Client: The site has a methionine on the face of a helix, beside a strand rich in glutamates. How does an antibody Fv fit there? The target is an archaeal KEOPS complex subunit: MGEQEYEVEITHEGEEEVLRKFLAAMPNFGDNGSKIVAEISNNILRIKITAGDIKTIRSLGDKVMVAMAEIEDSL

The starting Fv is: VH: EVQLVESGGGVVQPGGSLRLSCAASGFLFWLSSLHWVRQAPGKGLEWVSVISAAGGKTYYADSVKGRFSISRDDSKNSLYLQMNSLRTEDTALYYCAKMQRIVFKTGGKIVYSEGVWGQGTTVTVSS VL: QSVLTQPPSASGTPGQRVTISCSGSSSNIGRRSVNWYQQLPGTAPKLLIYSNNNRPSGVPDRFSGSKSGTSASLAISGLQSEDEADYYCAASERRYVMVFGGGTKLTVL

Predicted structure:
Amino acid sequence: MGEQEYEVEITHEGEEEVLRKFLAAMPNFGDNGSKIVAEISNNILRIKITAGDIKTIRSLGDKVMVAMAEIEDSL
Amino acid sequence: EVQLVESGGGVVQPGGSLRLSCAASGFLFWLSSLHWVRQAPGKGLEWVSVISAAGGKTYYADSVKGRFSISRDDSKNSLYLQMNSLRTEDTALYYCAKMQRIVFKTGGKIVYSEGVWGQGTTVTVSS
Amino acid sequence: QSVLTQPPSASGTPGQRVTISCSGSSSNIGRRSVNWYQQLPGTAPKLLIYSNNNRPSGVPDRFSGSKSGTSASLAISGLQSEDEADYYCAASERRYVMVFGGGTKLTVL
């Protein structure tokens, strides 16, 4: 486990009904030192990605952005 | 420091082509959607095009659709705009812009968060 | 003609409060966040307000934004001579597509 922690937070504003569709599509991921956590508060979906290295941030970020795009297309 | 630097502008005759480049630094380029926005002399801002981070989706203003092509090279942190069949009304200062808010932290400290614009590159289309 | 409608000009004297309106539709402002950009003469646009009413670091608190229905407003209190600039509202229309207002030229008398 690295001594450096990297974090990316992506926010998406919308009506709660629509945001729940985005939330349900978020990758379910959590392992040693890396995770994706998402929550809705005040009509904002916040997606937080944490990892010990940038390569993992890239991989998880790509998965999140693909999921976001798929939901956006279905609306 | 988050920076976007445009280049490749110039003077060209109608019907000609130019390729604009935008070099990025200081943020996670591959995670960002990126835009081209132009401003004709003495006029307001006009959105031109966007390329998404994931899925490789591209969108264009109706005024440039079929003539302009946006692309990106994540290995070079670079955004491009290929402009073909140029018209006099395409004369403008072209900006590269990151408009999406993405908060990036290392060791608990924010490295960047807000969007940023470059200083632009001038395209002049005249006979 | 811009998709978002702003008054072409606004003016005030130092110390006054000035507001700049931005009118859109249900497909943009009505469902999406509004940003405001300040453009000083001869410079690139600078983000002034994001997500309707948030200020980036370094933007004075005399700048504020609001949104109601399909309209947005930028307010500048305690007007100063350096606030003389062009101001643009912006919002997404759909799937990454952005629209801008026509811009408002603010003159400080």

Consultant: That methionine is M65. I number each chain sequentially and mark antibody residues VH or VL; unmarked residues are the target's. All structures here are computed, and each change in binding reflects how a prediction model rates that variant's interface, with nothing measured.

VH CDR-H3 pairs its backbone with E5, E7 and E9. VH W30, L31 and F104 cover a largely nonpolar patch between strand and helix, while basic residues from both chains meet E72 and D73.

Client: What does VH G107Q do in CDR-H3?

Consultant: It is predicted to be neutral. Glutamine keeps glycine's backbone hydrogen bond to E5 and adds bonds to Q4 and the E3 backbone. Polar contacts this exposed may gain little over bonds to water. Glycine stays.

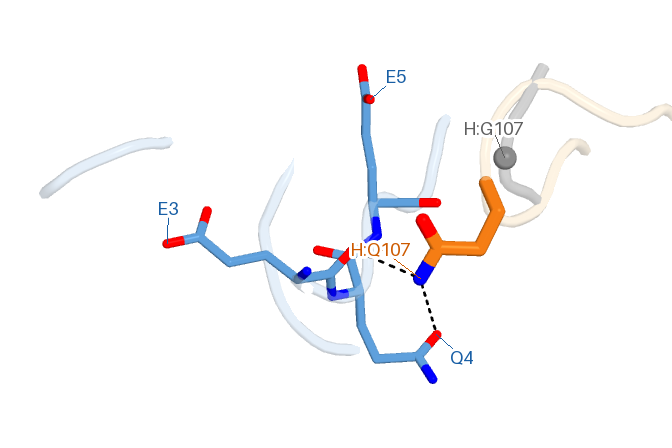
VH G107Q beside E3, Q4 and E5, with the old side chain gray, the new one orange and target residues blue. These views use one predicted model apiece and draw its polar contacts as dashes; a bond that most other predictions lack is treated as absent in the text.

Client: And VH V103E, in the same loop?

Consultant: Predicted affinity falls. The backbone bond to E9 survives, but the new carboxylate lies near that of E9, and the two probably repel. VH G107 also loses its bond to E5.

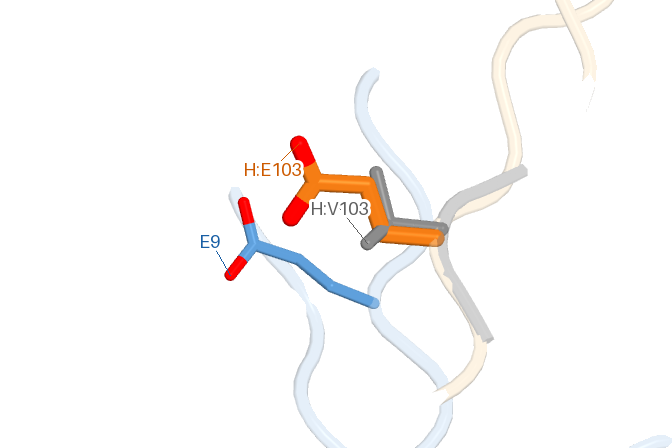
VH V103E and target E9.

Client: What about VH K57R in CDR-H2?

Consultant: It is predicted to be beneficial. Lysine forms a salt bridge with D73; arginine keeps it and also rests against A69. Its broad, flat tip plausibly covers more of the helix with the same charge. This becomes the best design so far, and later designs inherit the mutation.

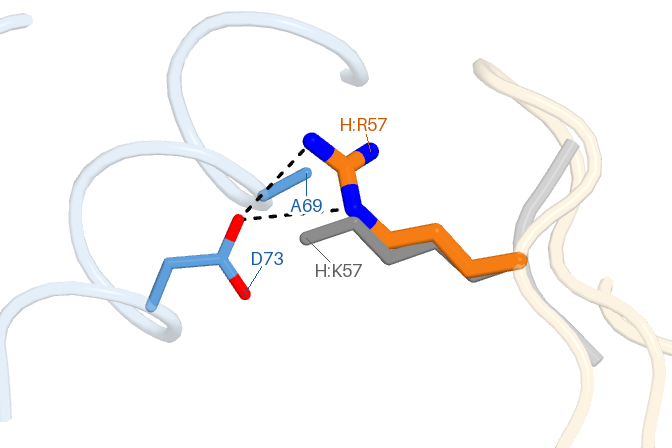
VH K57R with A69 and D73.

Client: How does VH F104L fare in CDR-H3?

Consultant: It comes out far behind in the prediction. Phenylalanine nestles against Y6, V8 and I54, whereas leucine only grazes E7 and V8, and the VH G107 bond to E5 goes. The aromatic ring seems necessary to span from strand to helix.

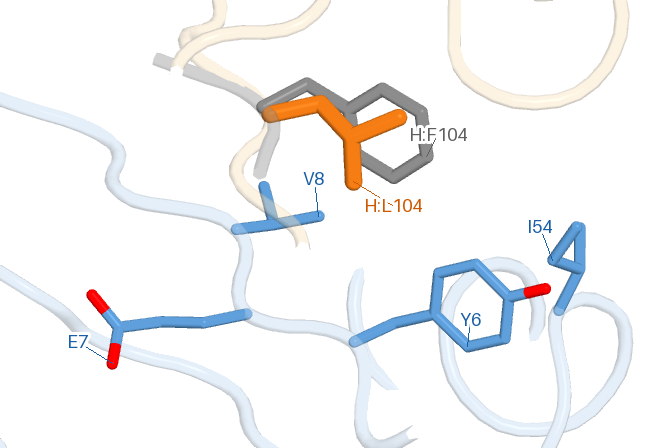
VH F104L with Y6, E7, V8 and I54.

Client: What happens with VL S33N in CDR-L1?

Consultant: That design is inferior by the score. Serine and asparagine both lie against E13. Elsewhere VL Y96 gains contact with A69 and VH L31 loses M65, which might matter, but the local contacts don't explain the drop.

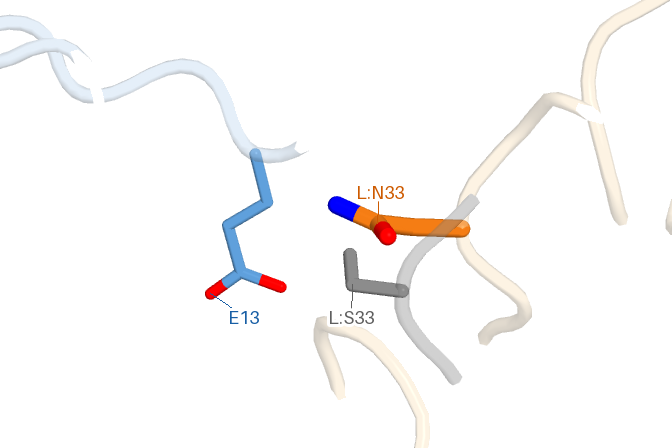
VL S33N next to E13.

Client: And VL S33M?

Consultant: Predicted affinity holds about level. Methionine also leans on E13, so bulk alone is unlikely to be asparagine's problem. Serine stays.

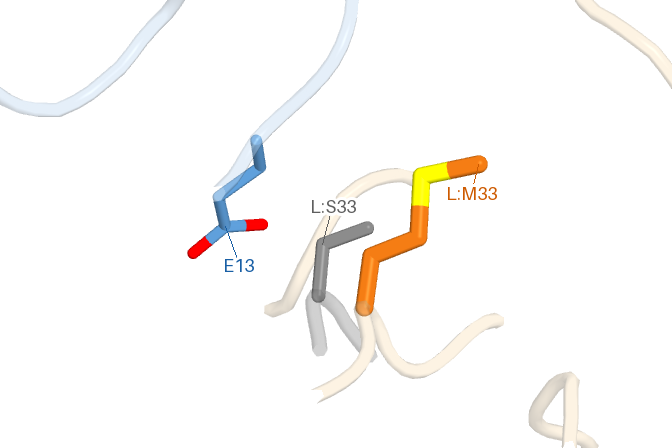
VL S33M next to E13.

Client: What does VH L31V do in CDR-H1?

Consultant: It is predicted to be strongly deleterious. Leucine reaches V8, G61 and M65; the shorter valine touches I57 instead. The pose shifts, bringing VH F27 and W30 onto I54 and breaking the VH G107 bond to E5. Leucine's reach probably helps seat the Fv between strand and helix.

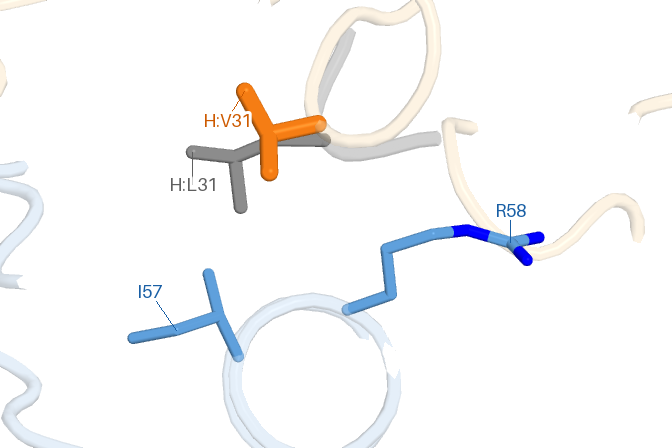
VH L31V near I57 and R58, with the old binder laid onto the new pose.

Client: How about VH V103N?

Consultant: Predicted affinity falls sharply. Asparagine retains the backbone bond to E9 and adds another hydrogen bond to it, yet the VH K105 salt bridge with E7 and the VH G107 bond to E5 vanish. Since uncharged asparagine also fares poorly, repulsion cannot be the whole story here. Valine's preference for an extended backbone may support the pairing.

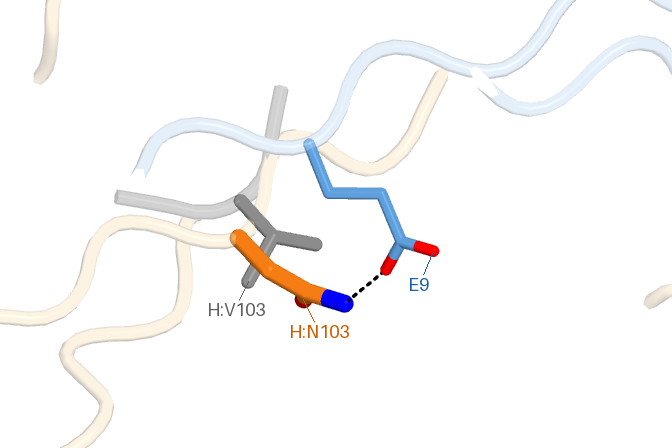
VH V103N and target E9.

Client: And VH A54S in CDR-H2?

Consultant: It is far inferior by the score. Alanine just brushes M65 and V66. Serine instead hydrogen bonds to D62, and VH L31 loses M65. The hydroxyl may favor a polar partner at the expense of nonpolar packing nearby.

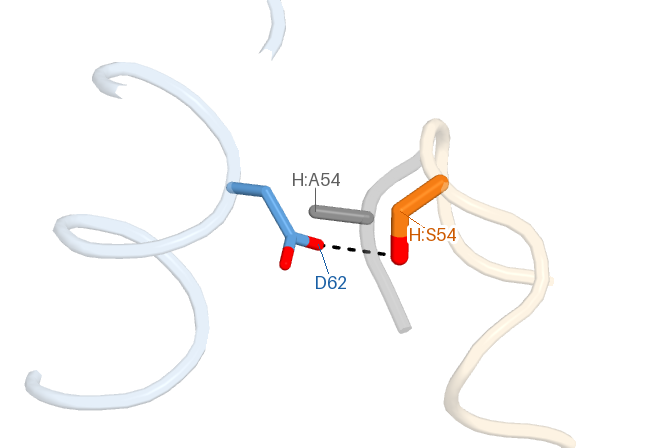
VH A54S near D62, with the old binder laid onto the new pose.

Client: What about VH S52W, also in CDR-H2?

Consultant: It comes out ahead in the prediction. Serine has no consistent target contact, while tryptophan lies against A69 and E72. Alanine's tiny side chain likely leaves room for a broad ring on the helix. The best design so far now carries VH K57R and S52W.

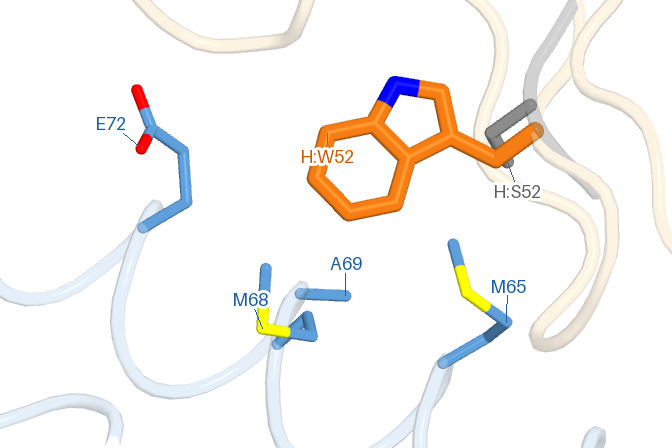
VH S52W with M65, M68, A69 and E72.

Client: How does VH L31V behave on that background?

Consultant: Predicted affinity again drops steeply. Leucine here touches V8, I10, G61 and M65, but valine holds no lasting contact. New contacts elsewhere, including VH F27 with I54, don't compensate.

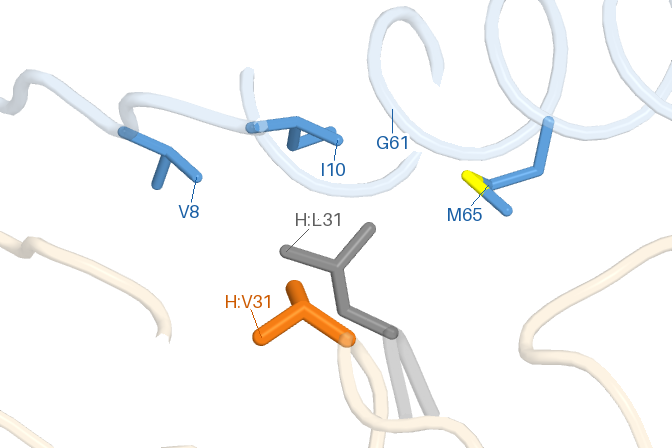
VH L31V with V8, I10, G61 and M65.

Client: And VH W52M?

Consultant: The mutation is predicted to be highly deleterious. Methionine gives up tryptophan's contacts with A69 and E72 and finds no stable replacement; VL S33 also loses a hydrogen bond to E13. A flexible nonpolar chain apparently cannot stand in for the rigid ring.

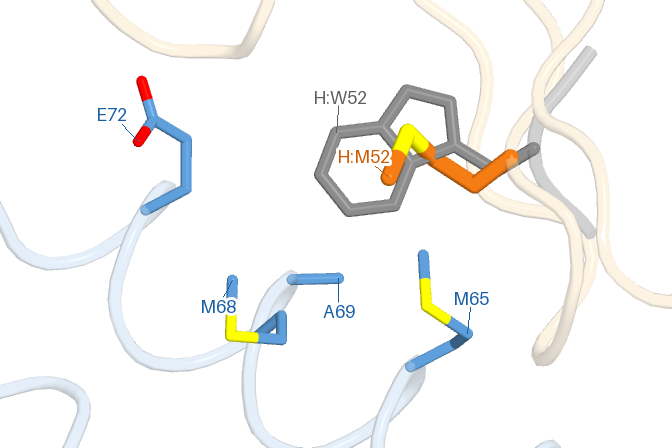
VH W52M with M65, M68, A69 and E72.

Client: What does VH L31A give?

Consultant: That design lands far behind in the prediction. Alanine keeps none of leucine's contacts with V8, I10, G61 and M65. As with valine, the side chain is probably too short to fill the space.

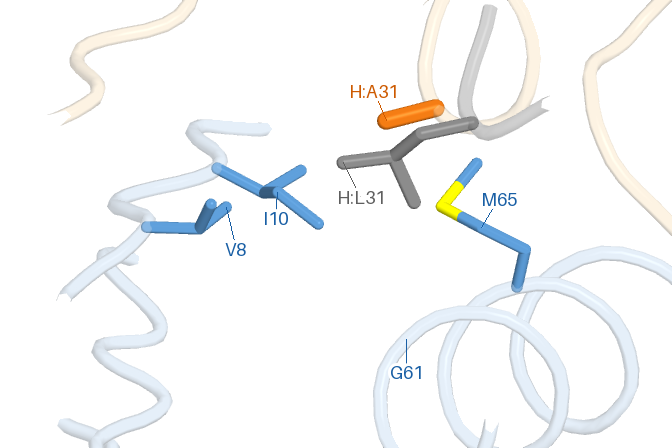
VH L31A with V8, I10, G61 and M65.

Client: How about VL Y96R in CDR-L3?

Consultant: Predicted affinity declines. Tyrosine skims M68, and arginine only skims H12, M65 and M68. It finds no salt bridge, so a charge beside the methionines may be a liability, though such faint contacts say little.

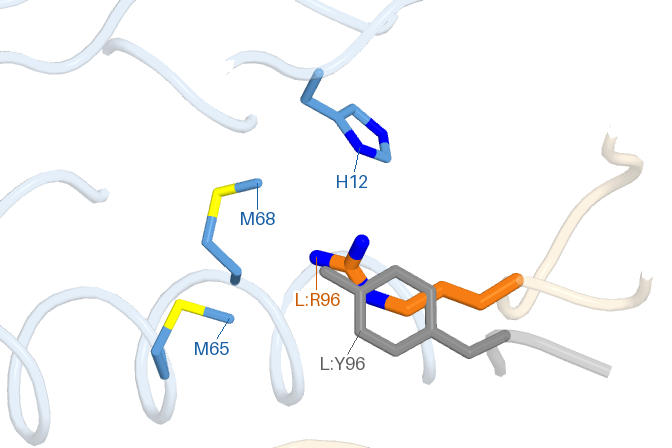
VL Y96R with H12, M65 and M68.

Client: And VH T106A in CDR-H3?

Consultant: It is superior by the score and is kept. Alanine sits against Y6 just as threonine does, suggesting the hydroxyl is dispensable. VL R94 gains a hydrogen bond to the L75 backbone, but that is distant, and the reason for the gain is unclear.

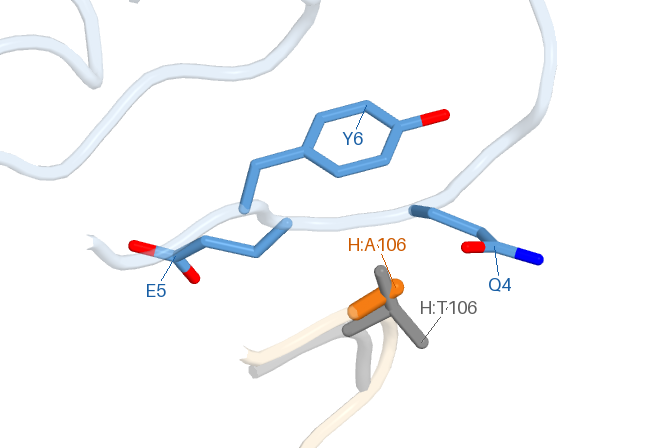
VH T106A with Q4, E5 and Y6.

Client: Which design is best overall?

Consultant: The one combining VH K57R, S52W and T106A. It comes out far ahead of the start in the prediction, with a confidently modelled interface: VH: EVQLVESGGGVVQPGGSLRLSCAASGFLFWLSSLHWVRQAPGKGLEWVSVIWAAGGRTYYADSVKGRFSISRDDSKNSLYLQMNSLRTEDTALYYCAKMQRIVFKAGGKIVYSEGVWGQGTTVTVSS VL: QSVLTQPPSASGTPGQRVTISCSGSSSNIGRRSVNWYQQLPGTAPKLLIYSNNNRPSGVPDRFSGSKSGTSASLAISGLQSEDEADYYCAASERRYVMVFGGGTKLTVL

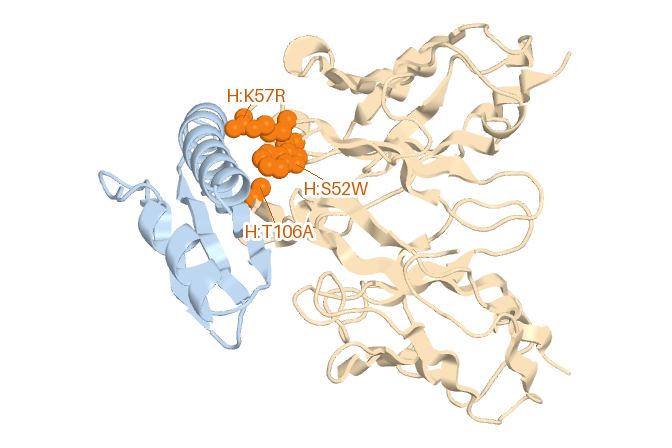
The final complex, with the target pale blue, the Fv pale orange and side chains that differ from the start as orange spheres.

Client: So what does this target want from a binder?

Consultant: The predictions favor backbone pairing with E5, E7 and E9, with valine at VH 103 and alanine over threonine at VH 106. Between strand and helix they favor nonpolar side chains with enough reach: VH L31 on V8, G61 and M65, and VH F104 on Y6, V8 and I54. Along the helix they favor alanine at VH 54 beside M65 and V66, tryptophan at VH 52 over A69 and E72, and arginine at VH 57 for D73. In the final model, VL basic residues also pair with E13, E15 and E72.

They disfavor shrinking VH L31, replacing the rings at VH 52 or 104, polar substitutions at VH 54 or 103, asparagine at VL 33 and arginine at VL 96. An extra hydrogen bond is not expected to help when established packing or strand pairing is lost with it.